# Fitting a helical minibinder to a DUF3305 protein

A tryptophan on a strand lies between loop residues and an alanine-rich helix at the site explored here. The target is a DUF3305 domain-containing protein from Oceanospirillaceae, and the binder is a 90-residue minibinder. All structures and binding outcomes are predictions from computed models, not measurements.

Target sequence: MTQAHTPTLNLWHLWLRLDKKVSLSRGWESIQWQVAEVSHQPLQHADAVPLQLQLYRDERSAYRFNLSSQAPKLFVICEEREEGMIPRIISACQDEAADYMDAGQPVLDLPMPAAIHAWIEAFMAHHGEWVDPRDAKRRMRGQPREEPQHE

Starting binder: LLPQATAVFNEFVDLIPENSRSPKAIEKIYKKKSKQLKKLLKMAQDDPDTSPEDIQGIKELIFIAKAIYRHNYRMAKEALAEAKRLGLNN

Here is the predicted structure of the unmutated complex.
Amino acid sequence: MTQAHTPTLNLWHLWLRLDKKVSLSRGWESIQWQVAEVSHQPLQHADAVPLQLQLYRDERSAYRFNLSSQAPKLFVICEEREEGMIPRIISACQDEAADYMDAGQPVLDLPMPAAIHAWIEAFMAHHGEWVDPRDAKRRMRGQPREEPQHE
Amino acid sequence: LLPQATAVFNEFVDLIPENSRSPKAIEKIYKKKSKQLKKLLKMAQDDPDTSPEDIQGIKELIFIAKAIYRHNYRMAKEALAEAKRLGLNN
């Protein structure tokens, strides 16, 4: 367990705990994983996992799309193991989540916490919402970009 | 001083969900926490042992806290107005 991380304009740590939900449908038991708890500070639960929510300037259009929806969400890409479901990546970009789903990885979602919503708005306001046409190509690859260094 | 500023910021964020329908509560909390953060920034700027990176970190927390306040104050006002409309129109 690590200490709380100081958020920056483009990086915020979240602690997530997944839980399984058993339901019956037409006489069949099914196990459905869900995000049971999300926190901006370390959780005391043994199953809690820290994840880094990273924002990238070339994904701003995807963030606007998410934030403009009726129910903004965060997406949690997971790895299924014998011991259960392990969260690995958290993203605000629906296209990234869809790419992982197409590749066969489990993806969960959760309602976007209000502080995270506001934080993403702050990120976009700081960098502007205009996207250089040359920068738009970055989304075609689905890979994050490192921000330029400056003083 | 950055760890102290981080603690103040986290306290602010943690109070948002339980006050989500009260614009007055959100405003009161923000005014208190913002004042604390701005005091810590001034202390950091006056402290020769505080790195420029830590000073920038506190400035970013202040910027983010203001954004969180503005967004959640508006949301709380809308939630309160919606509750009044439903109570009046039933």
């Amino acid at each position: 367990m690590t200490q709380a991380h100081t958020p920056t304009l483009n990086l915020w740590h979240l602690w997530l705990r997944l839980d399984k939900k058993v339901s019956l449908s037409r006489g069949w038991e099914s196990i459905q994983w869900q995000v049971a708890e999300v926190s901006h500070q370390p959780l005391q639960h043994a199953d809690a996992v820290p994840l880094q929510l990273q924002l990238y300037r070339d994904e701003r259009s995807a963030y606007r799309f998410n934030l403009s929806s009726q129910a903004p969400k965060l997406f949690v890409i997971c790895e299924e193991r014998e011991e259960g479901m392990i969260p690995r990546i958290i993203s605000a970009c629906q296209d990234e989540a869809a790419d992982y789903m197409d590749a066969g990885q489990p993806v969960l979602d959760l309602p976007m916490p209000a502080a995270i919503h506001a934080w993403i708005e702050a990120f976009m306001a700081h960098h502007g919402e205009w996207v250089d046409p040359r920068d738009a190509k970055r989304r075609m690859r689905g890979q994050p970009r490192e921000e330029p260094q400056h003083e | 001083l950055l760890p102290q500023a981080t603690a103040v910021f986290n306290e602010f964020v943690d109070l948002i969900p339980e006050n989500s329908r009260s614009p007055k509560a959100i405003e009161k909390i923000y005014k208190k926490k913002s004042k604390q953060l701005k005091k810590l920034l001034k202390m950091a700027q006056d402290d020769p042992d505080t790195s420029p990176e830590d000073i920038q970190g506190i400035k970013e927390l202040i910027f983010i806290a203001k954004a969180i306040y503005r967004h959640n104050y508006r949301m709380a006002k809308e939630a309160l107005a919606e509750a009044k409309r439903l109570g009046l129109n039933n």

Binder helix 1 meets target Thr6, Pro7, Trp12, His40 and Gln41. Helix 3 runs from the target's N-terminal loop to the helix bearing Ala118 and Trp119. Each round makes substitutions in the binder, starting from the best design so far.

## The target's loops and Trp12

With Asp14 to Gln applied, predicted binding is about maintained. Both side chains hydrogen-bond from helix 1 to target Gln41, and glutamine's extra packing there brings no clear benefit. Asp14 stays.

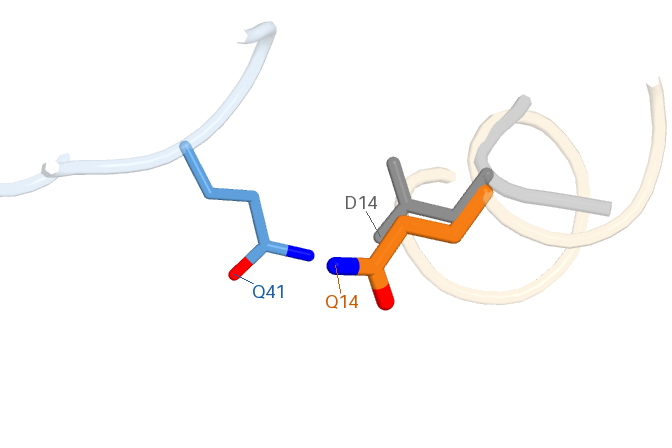
Asp14 to Gln beside target Gln41, with the old side chain gray, the new one orange and the target blue. In every panel, a dashed line is a polar contact in that particular model; the description keeps to bonds found in a majority of the models.

The Phe9 to Tyr variant is predicted to bind far worse. On helix 1, phenylalanine rests against target Pro7 and Trp12, whereas the tyrosine variant cannot be placed reliably. This nonpolar spot may lack room or a partner for the added hydroxyl.

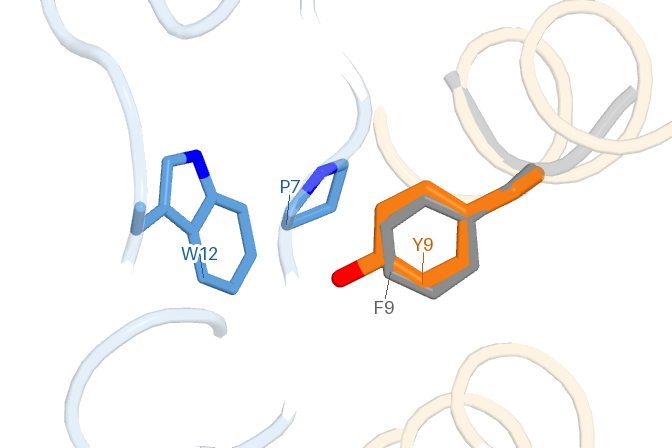
Phe9 to Tyr with target Pro7 and Trp12.

Asp14 to Leu, Glu60 to Lys and Phe63 to Trp together bring a large predicted loss. Originally, Asp14 bonds to target Gln41, while on helix 3 Glu60 hydrogen-bonds to the backbone of target Leu9 and Phe63 lies against target Leu9, Ala122 and His126. No convincing complex emerges. Lost hydrogen-bond acceptors or the larger ring could be responsible.

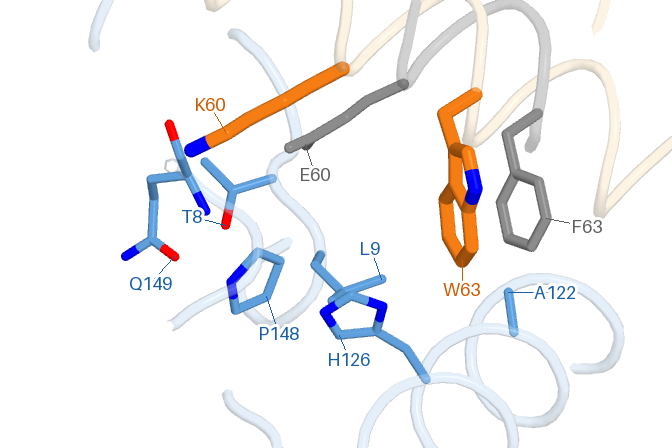
Phe63 to Trp and Glu60 to Lys near target Leu9, Ala122 and His126.

Leu61 to Ile looks like a wash in the prediction. This helix 3 position keeps its contact with target Pro7 but loses target Thr6, and binder Phe63 leaves target Ala122 and His126. Those contacts seem to allow some slack, but Leu61 stays.

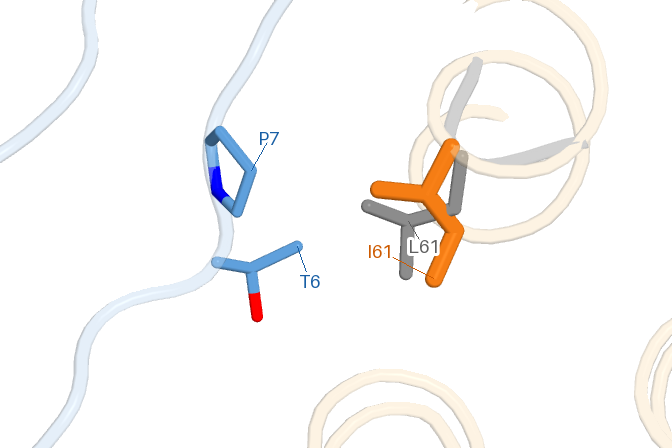
Leu61 to Ile at target Thr6 and Pro7, with the old binder laid onto the new pose.

## Around the target's alanine-rich helix

With Glu60 to Ser, Phe63 to Met and Ala67 to Thr applied, binding is expected to fall sharply. The variant has no dependable bound arrangement. Serine may be too short to reach the backbone of target Leu9, and methionine lacks the flat ring. Threonine adds bulk where Ala67, also on helix 3, only grazes target Ala118 and Ala122. These effects cannot be separated.

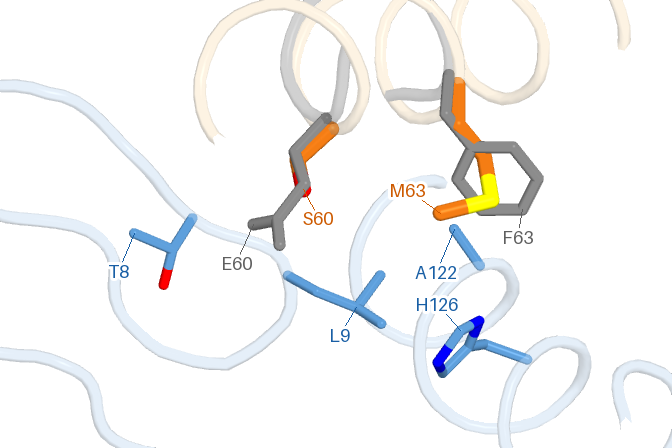
Phe63 to Met and Glu60 to Ser near target Leu9, Ala122 and His126.

The variant combining Leu2 to Glu, Phe63 to Val and Asn72 to Pro is computed to bind far worse. Packing between position 2 and target Thr6 dwindles to a light touch, and Val63 merely brushes target Leu9, although Glu60 now leans on that leucine. Pro72 loses asparagine's faint contacts with the target helix and, lacking a backbone amide hydrogen, may distort helix 3.

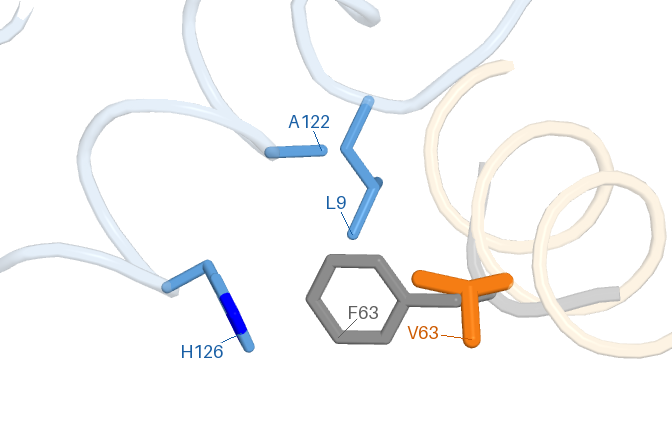
Phe63 to Val with target Leu9, Ala122 and His126.

Ala67 to Ile alone produces a large predicted loss. Alanine just reaches target Ala118 and Ala122, and with isoleucine the binder's placement becomes uncertain. A light contact need not mean spare room: the helices probably approach too closely for a branched side chain.

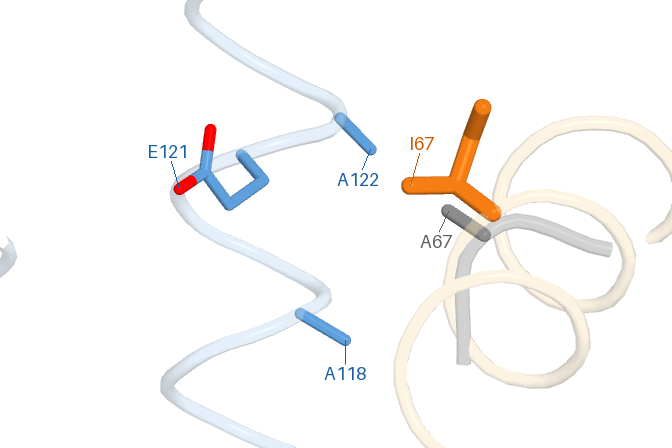
Ala67 to Ile facing target Ala118, Glu121 and Ala122.

Asn72 to Ser looks like an improvement in the model and is carried forward. Asparagine skims target Ala114, Ala115 and Ala118, while serine makes no lasting target contact. Neighbouring binder His71 gains packing against Ala114, so the smaller side chain may let this part of helix 3 settle more comfortably.

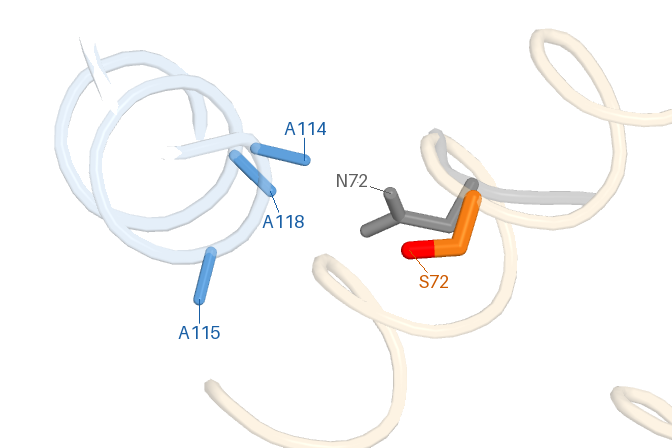
Asn72 to Ser near target Ala114, Ala115 and Ala118.

## The margins of the interface

With Pro17 to Ala applied, predicted binding is enhanced, and the substitution is kept. Neither residue touches the target consistently, so the contacts do not explain the gain. Alanine favors helices and may steady helix 1.

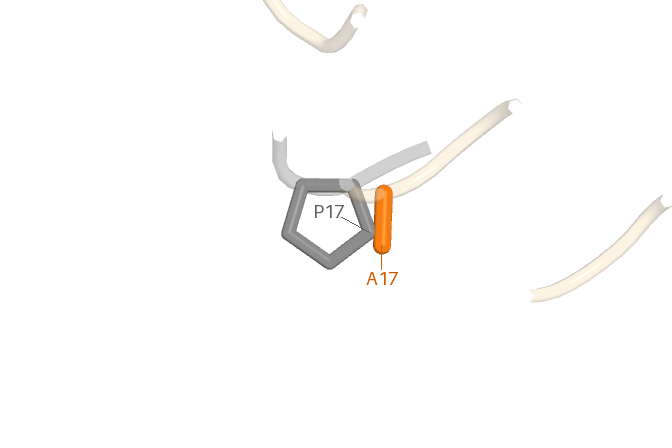
Pro17 to Ala, with no target residue close enough to draw.

Compared with the best design so far, the variant with Leu1 to Gly, His71 to Leu and Met75 to Leu is predicted to bind better, and all three are kept. Position 1, in a loop, has no regular target contact before or after. On helix 3, Leu71 retains histidine's packing against target His117 and Ala118 but gives up Ala114, which Leu75 now grazes where methionine had no stable contact. Leucine may suit this largely nonpolar surface, though no single substitution can be credited.

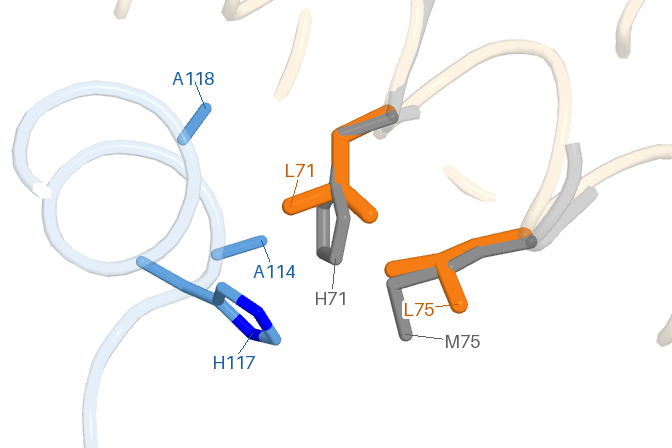
His71 to Leu and Met75 to Leu near target Ala114, His117 and Ala118.

## From target Thr6 across to His40

Phe9 to Leu brings a predicted loss. Leucine still meets target Pro7 and Trp12, and binder Val13, Glu60 and Ile64 gain packing. However, binder Asn10 and Asp14 lose the hydrogen bonds they make to target His40 in the best design so far. The phenyl ring may hold helix 1 in position for those bonds.

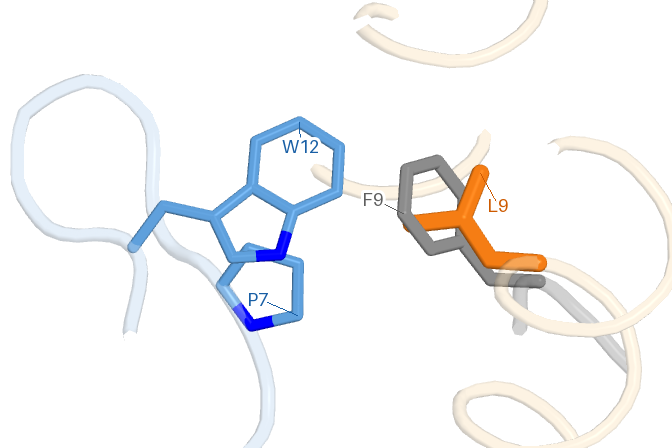
Phe9 to Leu with target Pro7 and Trp12.

Ile64 to Leu looks like a large step backward in the prediction. This helix 3 residue keeps target Trp119 but trades target Leu9 for Trp12. Binder Glu60 loses its bond to the Leu9 backbone, Asn10 its bond to target His40, and Ala67 the packing it now makes against target Ala118. Moving one branch point apparently changes how the whole binder sits.

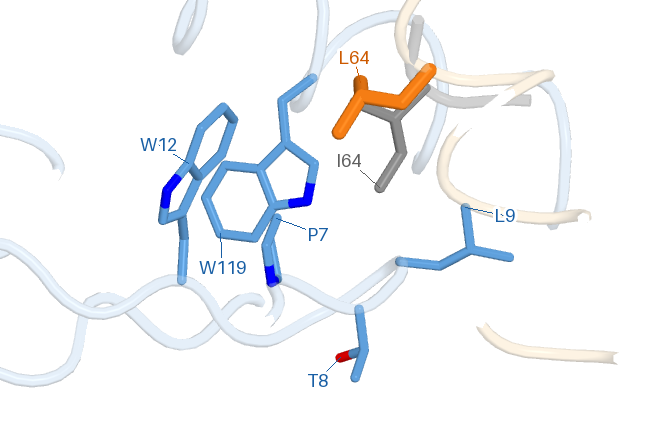
Ile64 to Leu among target Leu9, Trp12 and Trp119.

With Thr6 to Met applied on helix 1, binding is expected to weaken. The binder's threonine both touches and hydrogen-bonds to the target's own Thr6, while methionine keeps only the packing. Binder Val13 also loses target Trp12. New contacts from binder Phe9, Glu60 and Ile64 to the N-terminal loop seem not to compensate.

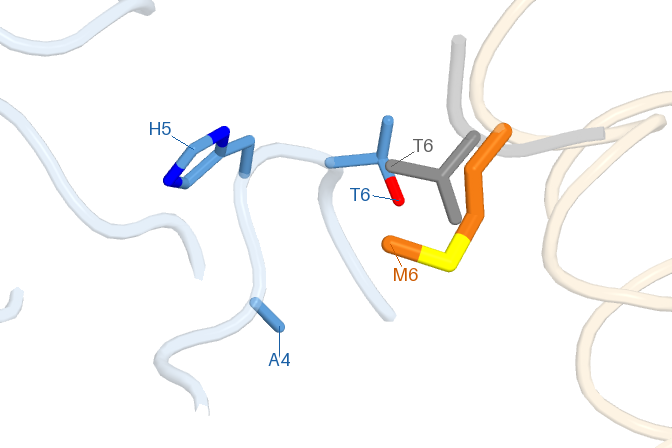
Binder Thr6 to Met beside target Ala4, His5 and Thr6.

The Asp14 to Asn variant is predicted to bind about equally well, so Asp14 stays. Both residues hydrogen-bond to target His40 and Gln41. As with glutamine earlier, the negative charge appears dispensable.

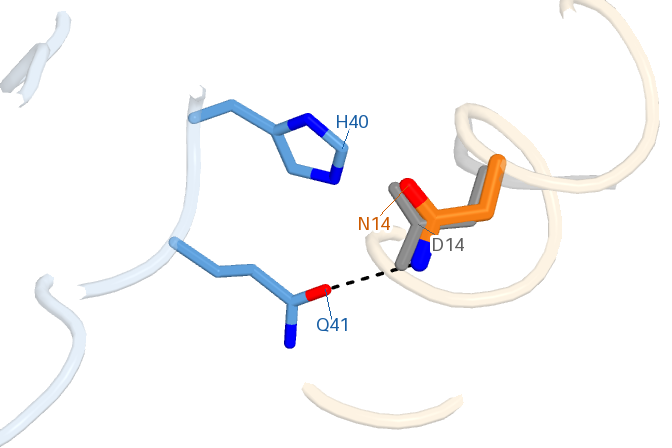
Asp14 to Asn with target His40 and Gln41.

Leu2 to Asp, Lys66 to Arg and Ala67 to Leu together give a large predicted loss. Beforehand, Leu2 rests on target Thr6, Ala67 rests on target Ala118, and Lys66 on helix 3 has no persistent target contact. The variant yields no trustworthy complex. Crowding at position 67 would fit the isoleucine result, but the other substitutions may contribute.

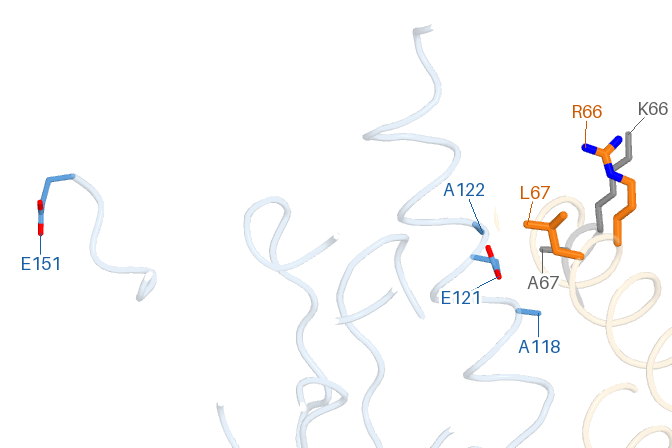
Ala67 to Leu and Lys66 to Arg near target Ala118, Glu121 and Ala122.

## The whole interface

The best design overall carries Leu1 to Gly, Pro17 to Ala, His71 to Leu, Asn72 to Ser and Met75 to Leu. It is predicted to bind far better than the start, with a confidently modelled interface.

Final binder: GLPQATAVFNEFVDLIAENSRSPKAIEKIYKKKSKQLKKLLKMAQDDPDTSPEDIQGIKELIFIAKAIYRLSYRLAKEALAEAKRLGLNN

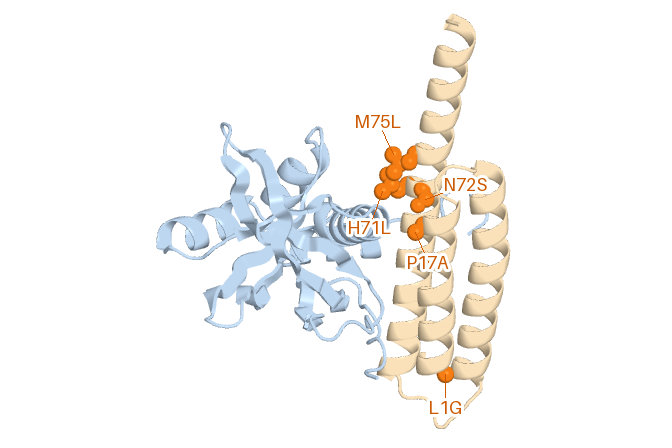
The final complex, with the target pale blue, the binder pale orange and the changed side chains as orange spheres.

The predictions favor precisely shaped nonpolar side chains: Phe9 against target Pro7 and Trp12, Ile64 against target Leu9 and Trp119, and a small Ala67 against target Ala118. Binder Leu2, Val13, Phe63, Ile68, Leu71 and either Leu or Ile at 61 extend this surface. Around it, binder Thr6, Asn10, Asp14 and Glu60 hydrogen-bond to the target's loops, and position 14 also accepts a neutral amide. At the margins, Ala17 and Ser72 are preferred.

The predictions argue against enlarging Ala67, putting methionine at 6, and even conservative swaps such as Tyr or Leu at 9 and Leu at 64. Leu2, Glu60 and Phe63 are changed only in combinations, so the case for keeping each is less certain.